# Mutating a minibinder against rare lipoprotein A

The target is rare lipoprotein A from Hyphomicrobium.

Target sequence: MTTHAPWRAFFAVAALAGAAFVTYADTAAAKTPGKTYCYNKVCHRVKTLDEMEKLVGHEEVLVSSYYDDCKVDKFNPCTRLSSGEEHRPDLPDNAASPVYPNGTILLLEKNGTKLLVRVNNSGPYRKGRMLDVSRAAAEELGFKKKGVAKIKVTVISGPIR

Starting binder: RDERVDFIIEILEEILKPAERGPEDVEPYLEQLAEGLDDFPQGDDTPRTAHAILSELFGRLKESKSAEEIERIAEAMLAVARLVEERNR

The predicted pose of the binder on its target:
């Protein structure tokens, strides 16, 4: 009855030393709907879930930048995202927003190209920037060379519990 | 026109037909959605992104407990699927 314990015990010992504090790291990276966050003298309030329900179908134009690999983008730390997910600039379906809560699904449109993204991180916290898409998304939307673009954004869904 | 996309749209429209529904009214459609999503197109553009989002929303739909939650999720899934349908024209 104990034949499978050795490799689980090895994992458990290493995981126990780190696992207890990993839970706290996920909590520290939280992006709480309704809460205001201030960084670099820029403050944004994260929309509540109730607000997001009323915003389904809402359209706006946002100025977006993009994030890249940590080795290329020295302003983008290689830490876990506020959602607890890994940093993946190579995937075109993720974005950061300082105001849309994590789990929000957005339709992005630029020059006739449409792209669906899920918000999984906070920021940017820079004046005049309200969205930060992955490098792959910027490539698909055709603005990677310019680095910044006005993007039409439609709310498809707020986060669901 | 893609029959795989049409299949998902048709099921979601069936889920949304009654004005009120609970998890028991959705349960019969969950296997069909799972099968349709396994077959759903996955490209390097909108279809790939749509498949990932639909899969996430399907997971949320399976956990839904209220008529309002079911409606919101199914409507979101339908909007995503219709975007893929529109692009295929």
């Amino acid at each position: 009855m104990t034949t499978h314990a050795p490799w689980r015990a090895f994992f458990a010992v290493a995981a126990l030393a780190g696992a207890a504090f990993v839970t706290y790291a996920d909590t520290a990276a939280a992006k709480t709907p309704g809460k205001t966050y201030c960084y670099n003298k820029v403050c944004h309030r994260v929309k509540t879930l109730d607000e997001m329900e009323k915003l389904v179908g809402h359209e706006e134009v946002l100025v977006s930048s993009y994030y890249d690999d940590c080795k290329v983008d020295k302003f983008n730390p290689c830490t876990r995202l506020s959602s607890g997910e890994e940093h993946r600039p190579d995937l075109p379906d993720n974005a950061a927003s300082p105001v849309y809560p994590n789990g929000t699904i957005l339709l992005l449109e630029k020059n006739g190209t449409k792209l669906l993204v899920r918000v999984n991180n906070s920021g940017p916290y820079r004046k005049g920037r309200m969205l930060d898409v992955s490098r792959a998304a910027a490539e698909e939307l055709g603005f990677k060379k310019k680095g910044v673009a006005k993007i039409k954004v439609t709310v498809i869904s707020g986060p669901i519990r | 026109r893609d029959e795989r996309v049409d299949f998902i749209i048709e099921i979601l429209e069936e889920i949304l037909k009654p004005a009120e529904r609970g998890p028991e009214d959705v349960e019969p459609y969950l296997e069909q959605l799972a099968e349709g999503l396994d077959d759903f197109p996955q490209g390097d553009d909108t279809p790939r992104t749509a498949h990932a989002i639909l899969s996430e929303l399907f997971g949320r739909l399976k956990e839904s407990k209220s008529a309002e939650e079911i409606e919101r999720i199914a409507e979101a899934m339908l909007a995503v699927a219709r975007l893929v349908e529109e692009r295929n024209r």

All structures and binding effects here are computed predictions, not measurements.

## 1. L57M

If we introduce L57M into the starting design, our first template, should we expect an improvement?

Result: No, expect no meaningful change. In helix 3, L57 has no steady target contact, while the flexible methionine reaches the target's I105 and I160. However, binder E56 now sits near the target's like-charged E85, which may offset the gain. The template stays.

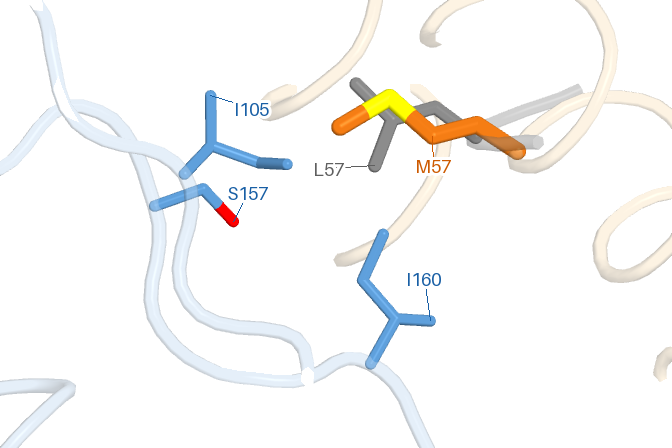
L57M beside target I105, S157 and I160, with the old side chain gray, the new one orange and target residues blue. Throughout, dashed lines are the polar contacts of just the one model drawn; only those that persist from model to model count as bonds in the text.

## 2. P47L+I73A

Is P47L+I73A predicted to weaken binding?

Result: Yes, and the mutant cannot be placed reliably on the target. Neither P47, in a loop, nor I73, in helix 4, has a steady target contact to lose, so contacts do not explain the decline. We keep the template.

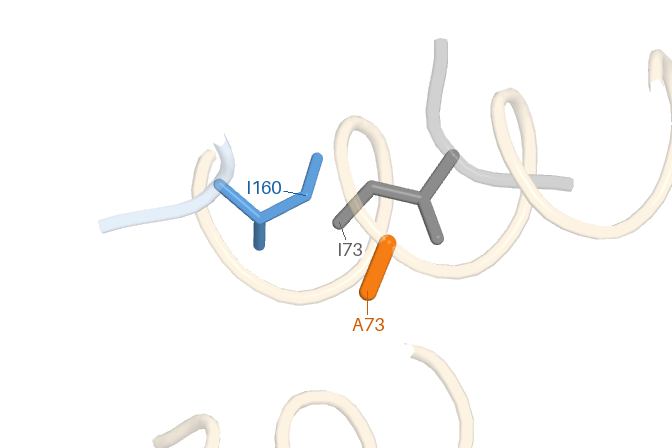
I73A near target I160.

## 3. R60Q

Is the R60Q mutant predicted to improve on the template?

Result: Yes, by a wide margin. In helix 3, R60 only grazes the target's G158, and Q60 only grazes its I160. The gains come elsewhere: the binder shifts, bringing its P47 against target L116 and its T49 against target P92 and L115. A shorter, neutral side chain may let the loop settle in. This becomes the template.

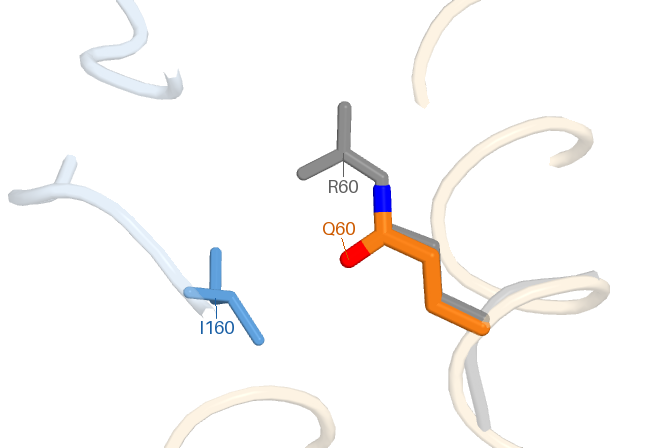
R60Q near target I160, with the old binder overlaid on the new pose.

## 4. R48A

Should we expect R48A to help?

Result: No, expect a decline. The loop's R48 forms a salt bridge with the target's E140, which alanine cannot replace. Binder P47 also loses target L116, suggesting that the charge pair helps hold the loop down. R48 stays.

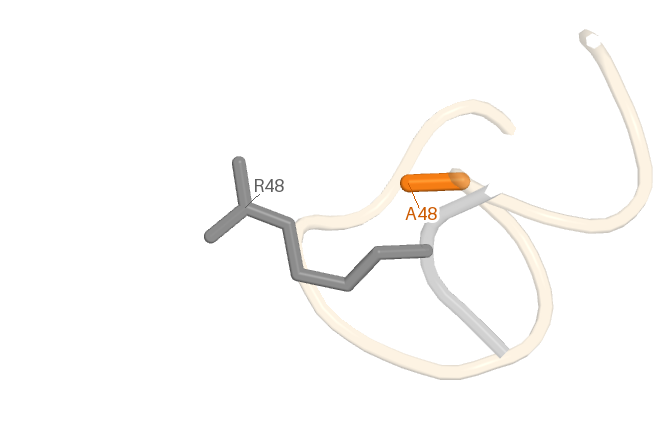
R48A, with the old binder overlaid on the new pose.

## 5. E56W+R89N

Does E56W+R89N make for a weaker binder?

Result: No, it is predicted to be stronger. In helix 3, E56 only brushes the target's R118, whereas W56 rests against it, and binder I53 joins in. An aromatic face suits arginine's flat, charged end. Position 89, at the binder's tail, has no steady contact before or after. Tryptophan is the likelier contributor, though neither change is tested alone. Both enter the template.

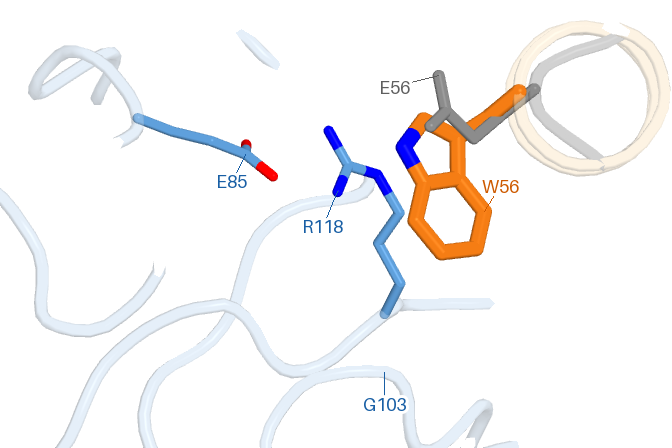
E56W among target E85, G103 and R118.

## 6. L57R

Would L57R be a step up from the template?

Result: No, the predictions are roughly equal. By now L57 touches the target's I105 and I160. Arginine keeps I160 and trades I105 for a hydrogen bond to the backbone of target G103. Meanwhile, binder R72 loses its salt bridge to target E53 and meets target R161. The exchanges appear to cancel, and L57 stays.

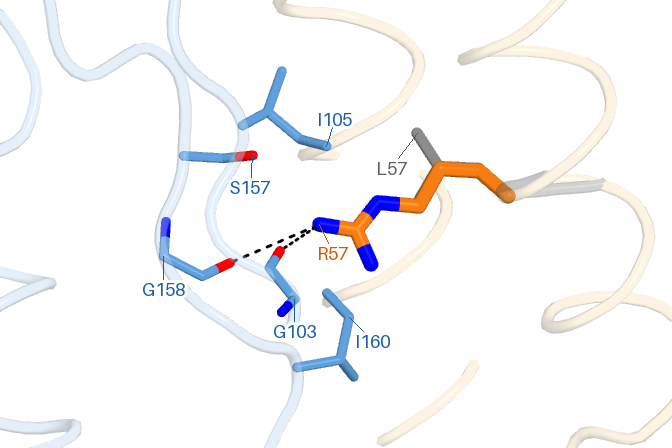
L57R near target G103, I105 and I160, with the old binder overlaid on the new pose.

## 7. D44T+I73A

If we make D44T+I73A, should the binder improve?

Result: No, expect a steep decline, with no dependable binding position. The loop's D44 has no steady target contact, but I73 now lies against the target's I160. Shrinking it plausibly removes hydrophobic support, although I73A is never tested alone. Neither change is kept.

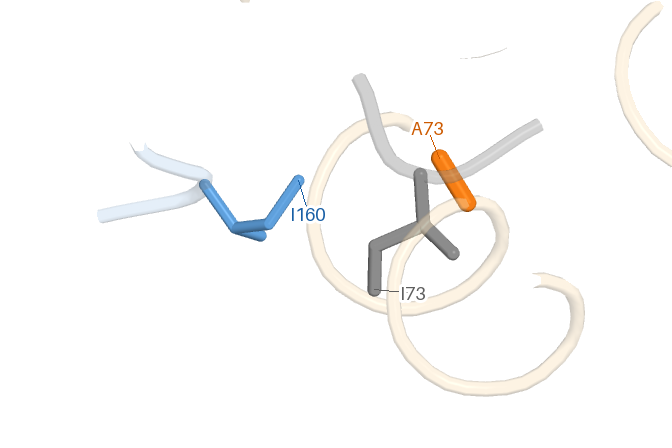
I73A near target I160, with the mutant overlaid on the earlier pose.

## 8. K62R+A76V

Should we expect weaker binding from K62R+A76V?

Result: Yes, much weaker is the prediction. The binder docks differently. In helix 3, K62 has no steady contact, while R62 forms salt bridges with the target's E85 and D93 but also approaches its positive R118. In helix 4, A76 skims target S157 and I160, and V76 loses both. Valine may crowd the interface, or arginine may favor the other arrangement. The template stands.

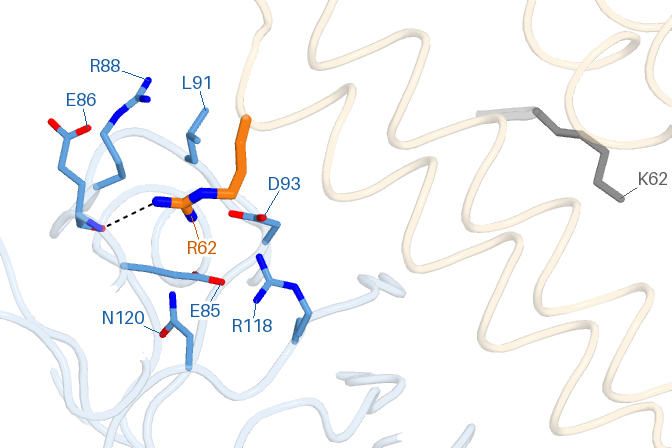
K62R near target E85, D93 and R118, with the old binder overlaid on the new pose.

## 9. A79V

Is A79V predicted to outdo the template?

Result: No, it is a step backward. A79, in helix 4, lightly touches the target's I156. With valine, that contact disappears and the binder sits differently, perhaps because a branched side chain needs more room. We keep alanine.

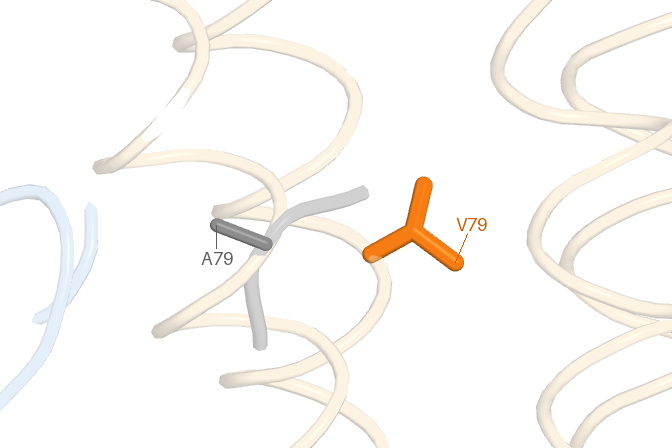
A79V, with the old binder overlaid on the new pose.

## 10. T46Q

Can we expect a gain from T46Q?

Result: Yes, improvement expected. The loop's T46 has no steady contact, while the longer glutamine hydrogen-bonds to the backbone of target K114. Binder Q60 also settles against target I160 and hydrogen-bonds to target R161, so both ends of the interface seem to benefit. This is the new template.

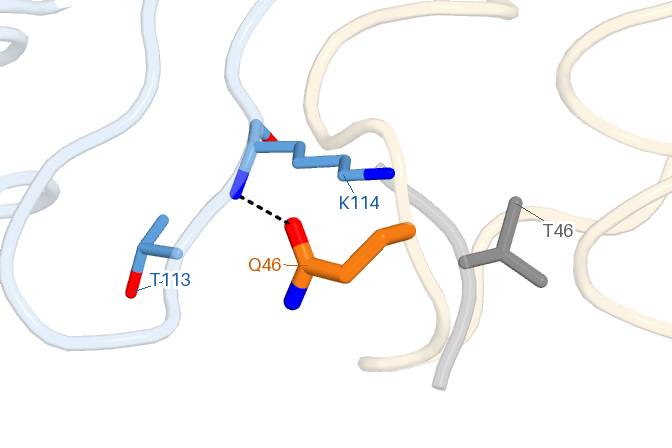
T46Q beside target T113 and K114.

## 11. T49A

Does T49A weaken predicted binding?

Result: Yes, greatly. The loop's T49 nestles against the target's P92, D93 and L115 and hydrogen-bonds to the backbone of its L116. Alanine holds none of these, and the binder docks differently. Threonine's pairing of a methyl and a hydroxyl seems to suit this partly polar site, so it stays.

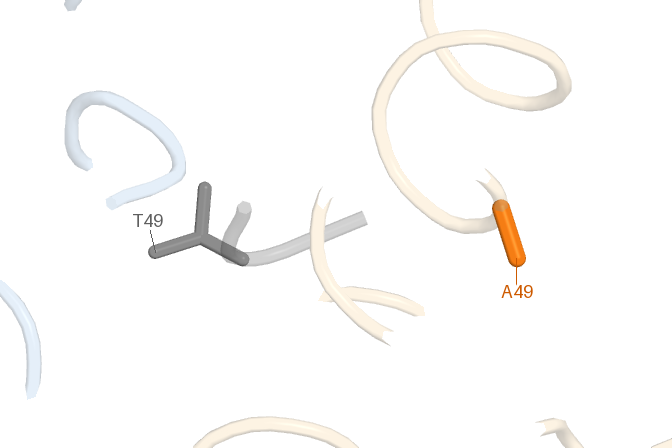
T49A, with the old binder overlaid on the new pose.

## 12. P47A+Q60G

Is P47A+Q60G an improvement on the template?

Result: No, it is predicted to be far worse. P47 lies against the target's L107, K114 and L116, and alanine loses all three. G60 only skims target I160 and gives up the hydrogen bond to target R161. The binder shifts, and its R48 loses both its backbone hydrogen bonds and its salt bridge. Either change could be responsible, and neither is kept.

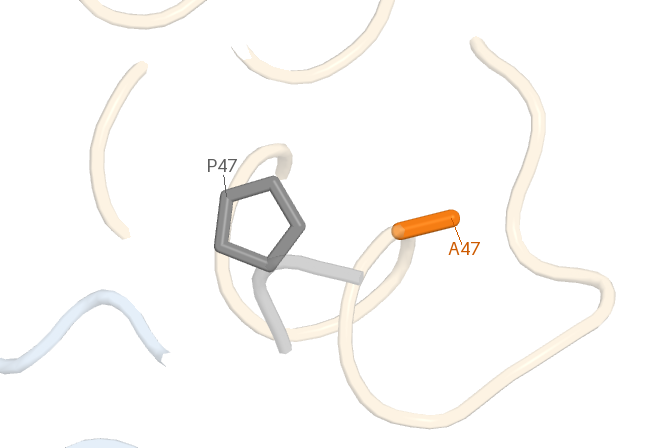
P47A, with the old binder overlaid on the new pose.

## 13. R72H

If we introduce R72H, should we expect a better binder?

Result: No, expect a large decline. From helix 4, R72 forms a salt bridge with the target's E53 and leans on its I160. Histidine, shorter and mostly neutral, keeps neither, and the binder sits differently. Reach and charge probably both matter, so R72 stays.

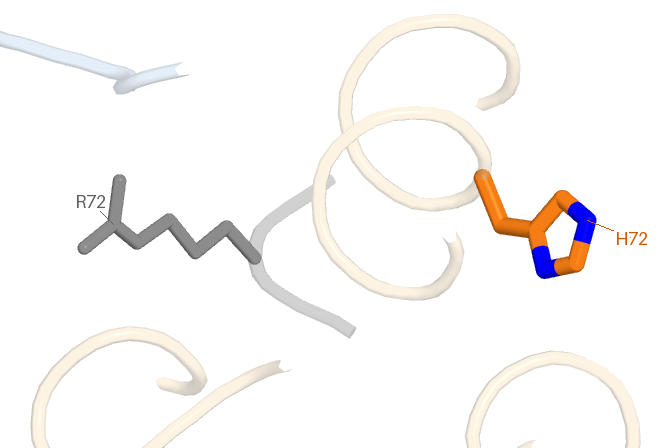
R72H, with the old binder overlaid on the new pose.

## 14. R48E+L83F

Would R48E+L83F bind less well?

Result: Yes, far less well in the prediction, which finds no reliable placement. R48 pairs backbone to backbone with the target's K114 and L116, touches its L115 and bridges to its E140. Glutamate would put like charges together, while phenylalanine may crowd the spot where L83, in helix 4, meets target I156. R48A implicates the lost salt bridge, but the share of L83F is unknown. The template stays.

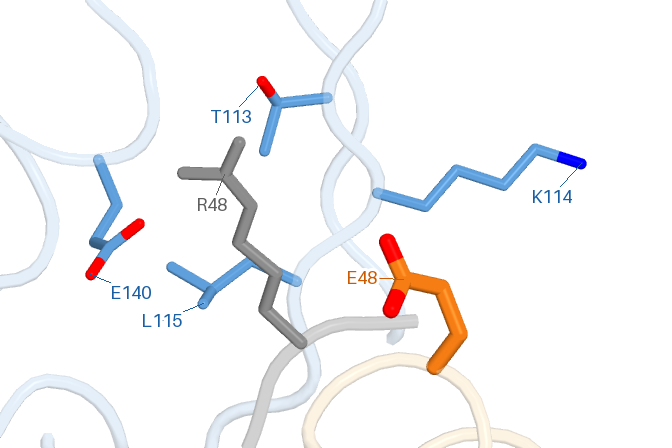
R48E near target K114, L115 and E140, with the mutant overlaid on the earlier pose.

## 15. E69Q+A79K

Is E69Q+A79K predicted to beat the template?

Result: No, it falls far behind. In helix 4, E69 forms a salt bridge with the target's R161 and A79 brushes its I156. Both contacts vanish as the binder docks differently. The lost charge may matter, and lysine, like valine, may be too large at position 79. We keep neither change.

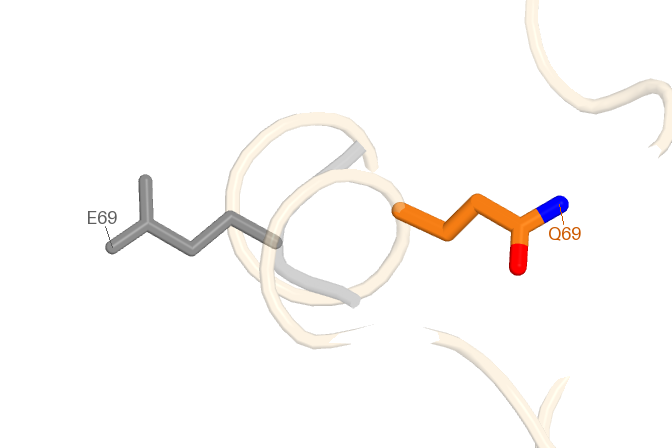
E69Q, with the old binder overlaid on the new pose.

## 16. P47N

Should we expect P47N to improve the binder?

Result: No, expect a sharp decline. Asparagine loses proline's contacts with the target's L107, K114 and L116. Binder R48 loses its backbone hydrogen bonds, and binder D45 ends up against the target's like-charged E140. Proline's rigid, nonpolar ring probably both covers this patch and shapes the loop, consistent with the two paired mutants that replace it. P47 stays.

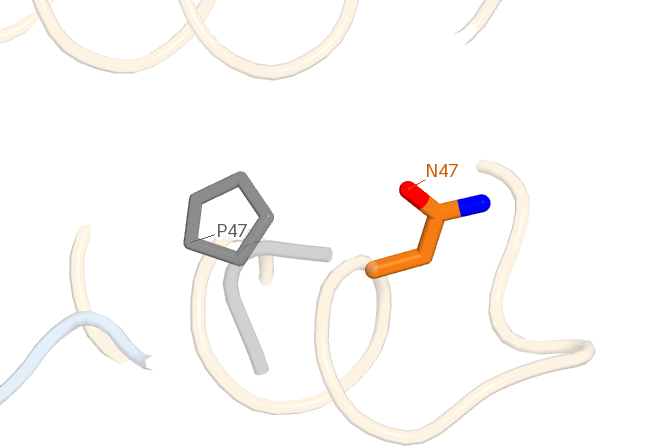
P47N, with the old binder overlaid on the new pose.

## What this target wants

The best design carries T46Q+E56W+R60Q+R89N. It is predicted to bind far better than the start, with a confidently modelled interface.

Final binder: RDERVDFIIEILEEILKPAERGPEDVEPYLEQLAEGLDDFPQGDDQPRTAHAILSWLFGQLKESKSAEEIERIAEAMLAVARLVEERNN

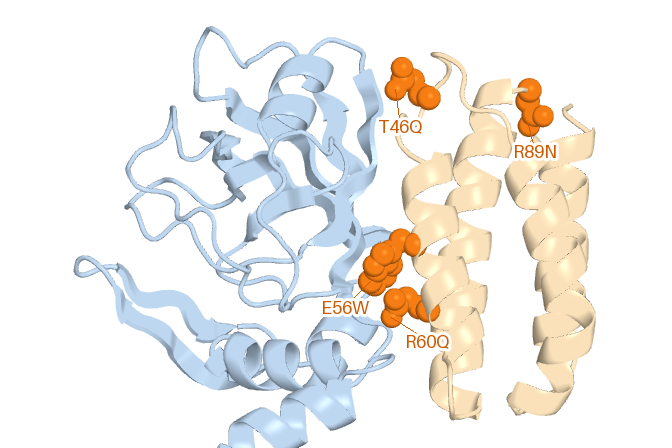
The final complex, with the target pale blue, the binder pale orange and the changed side chains as orange spheres.

The predictions favor a binder loop laid along the target's K114–L116 strand. It needs glutamine's hydrogen-bonding reach at 46, proline at 47, a positive arginine at 48 facing target E140, and threonine at 49.

In helix 3, they favor hydrophobic I53 against target I105 and L116, and a neutral glutamine at 60 by target I160 and R161. An aromatic at 56 against target R118 looks helpful, though it arrives with R89N. Position 57 tolerates methionine or arginine without gain.

In helix 4, the clearest preference is for a long, positive side chain at 72 facing target E53. Paired changes also suggest keeping E69 opposite target R161, and hydrophobic I73 and L83 against target I160 and I156, respectively.

Avoid shrinking the loop's anchors, removing salt bridges, or adding bulk at 79 and possibly 76. New contacts alone do not guarantee better predicted binding, especially when the binder docks differently to make them.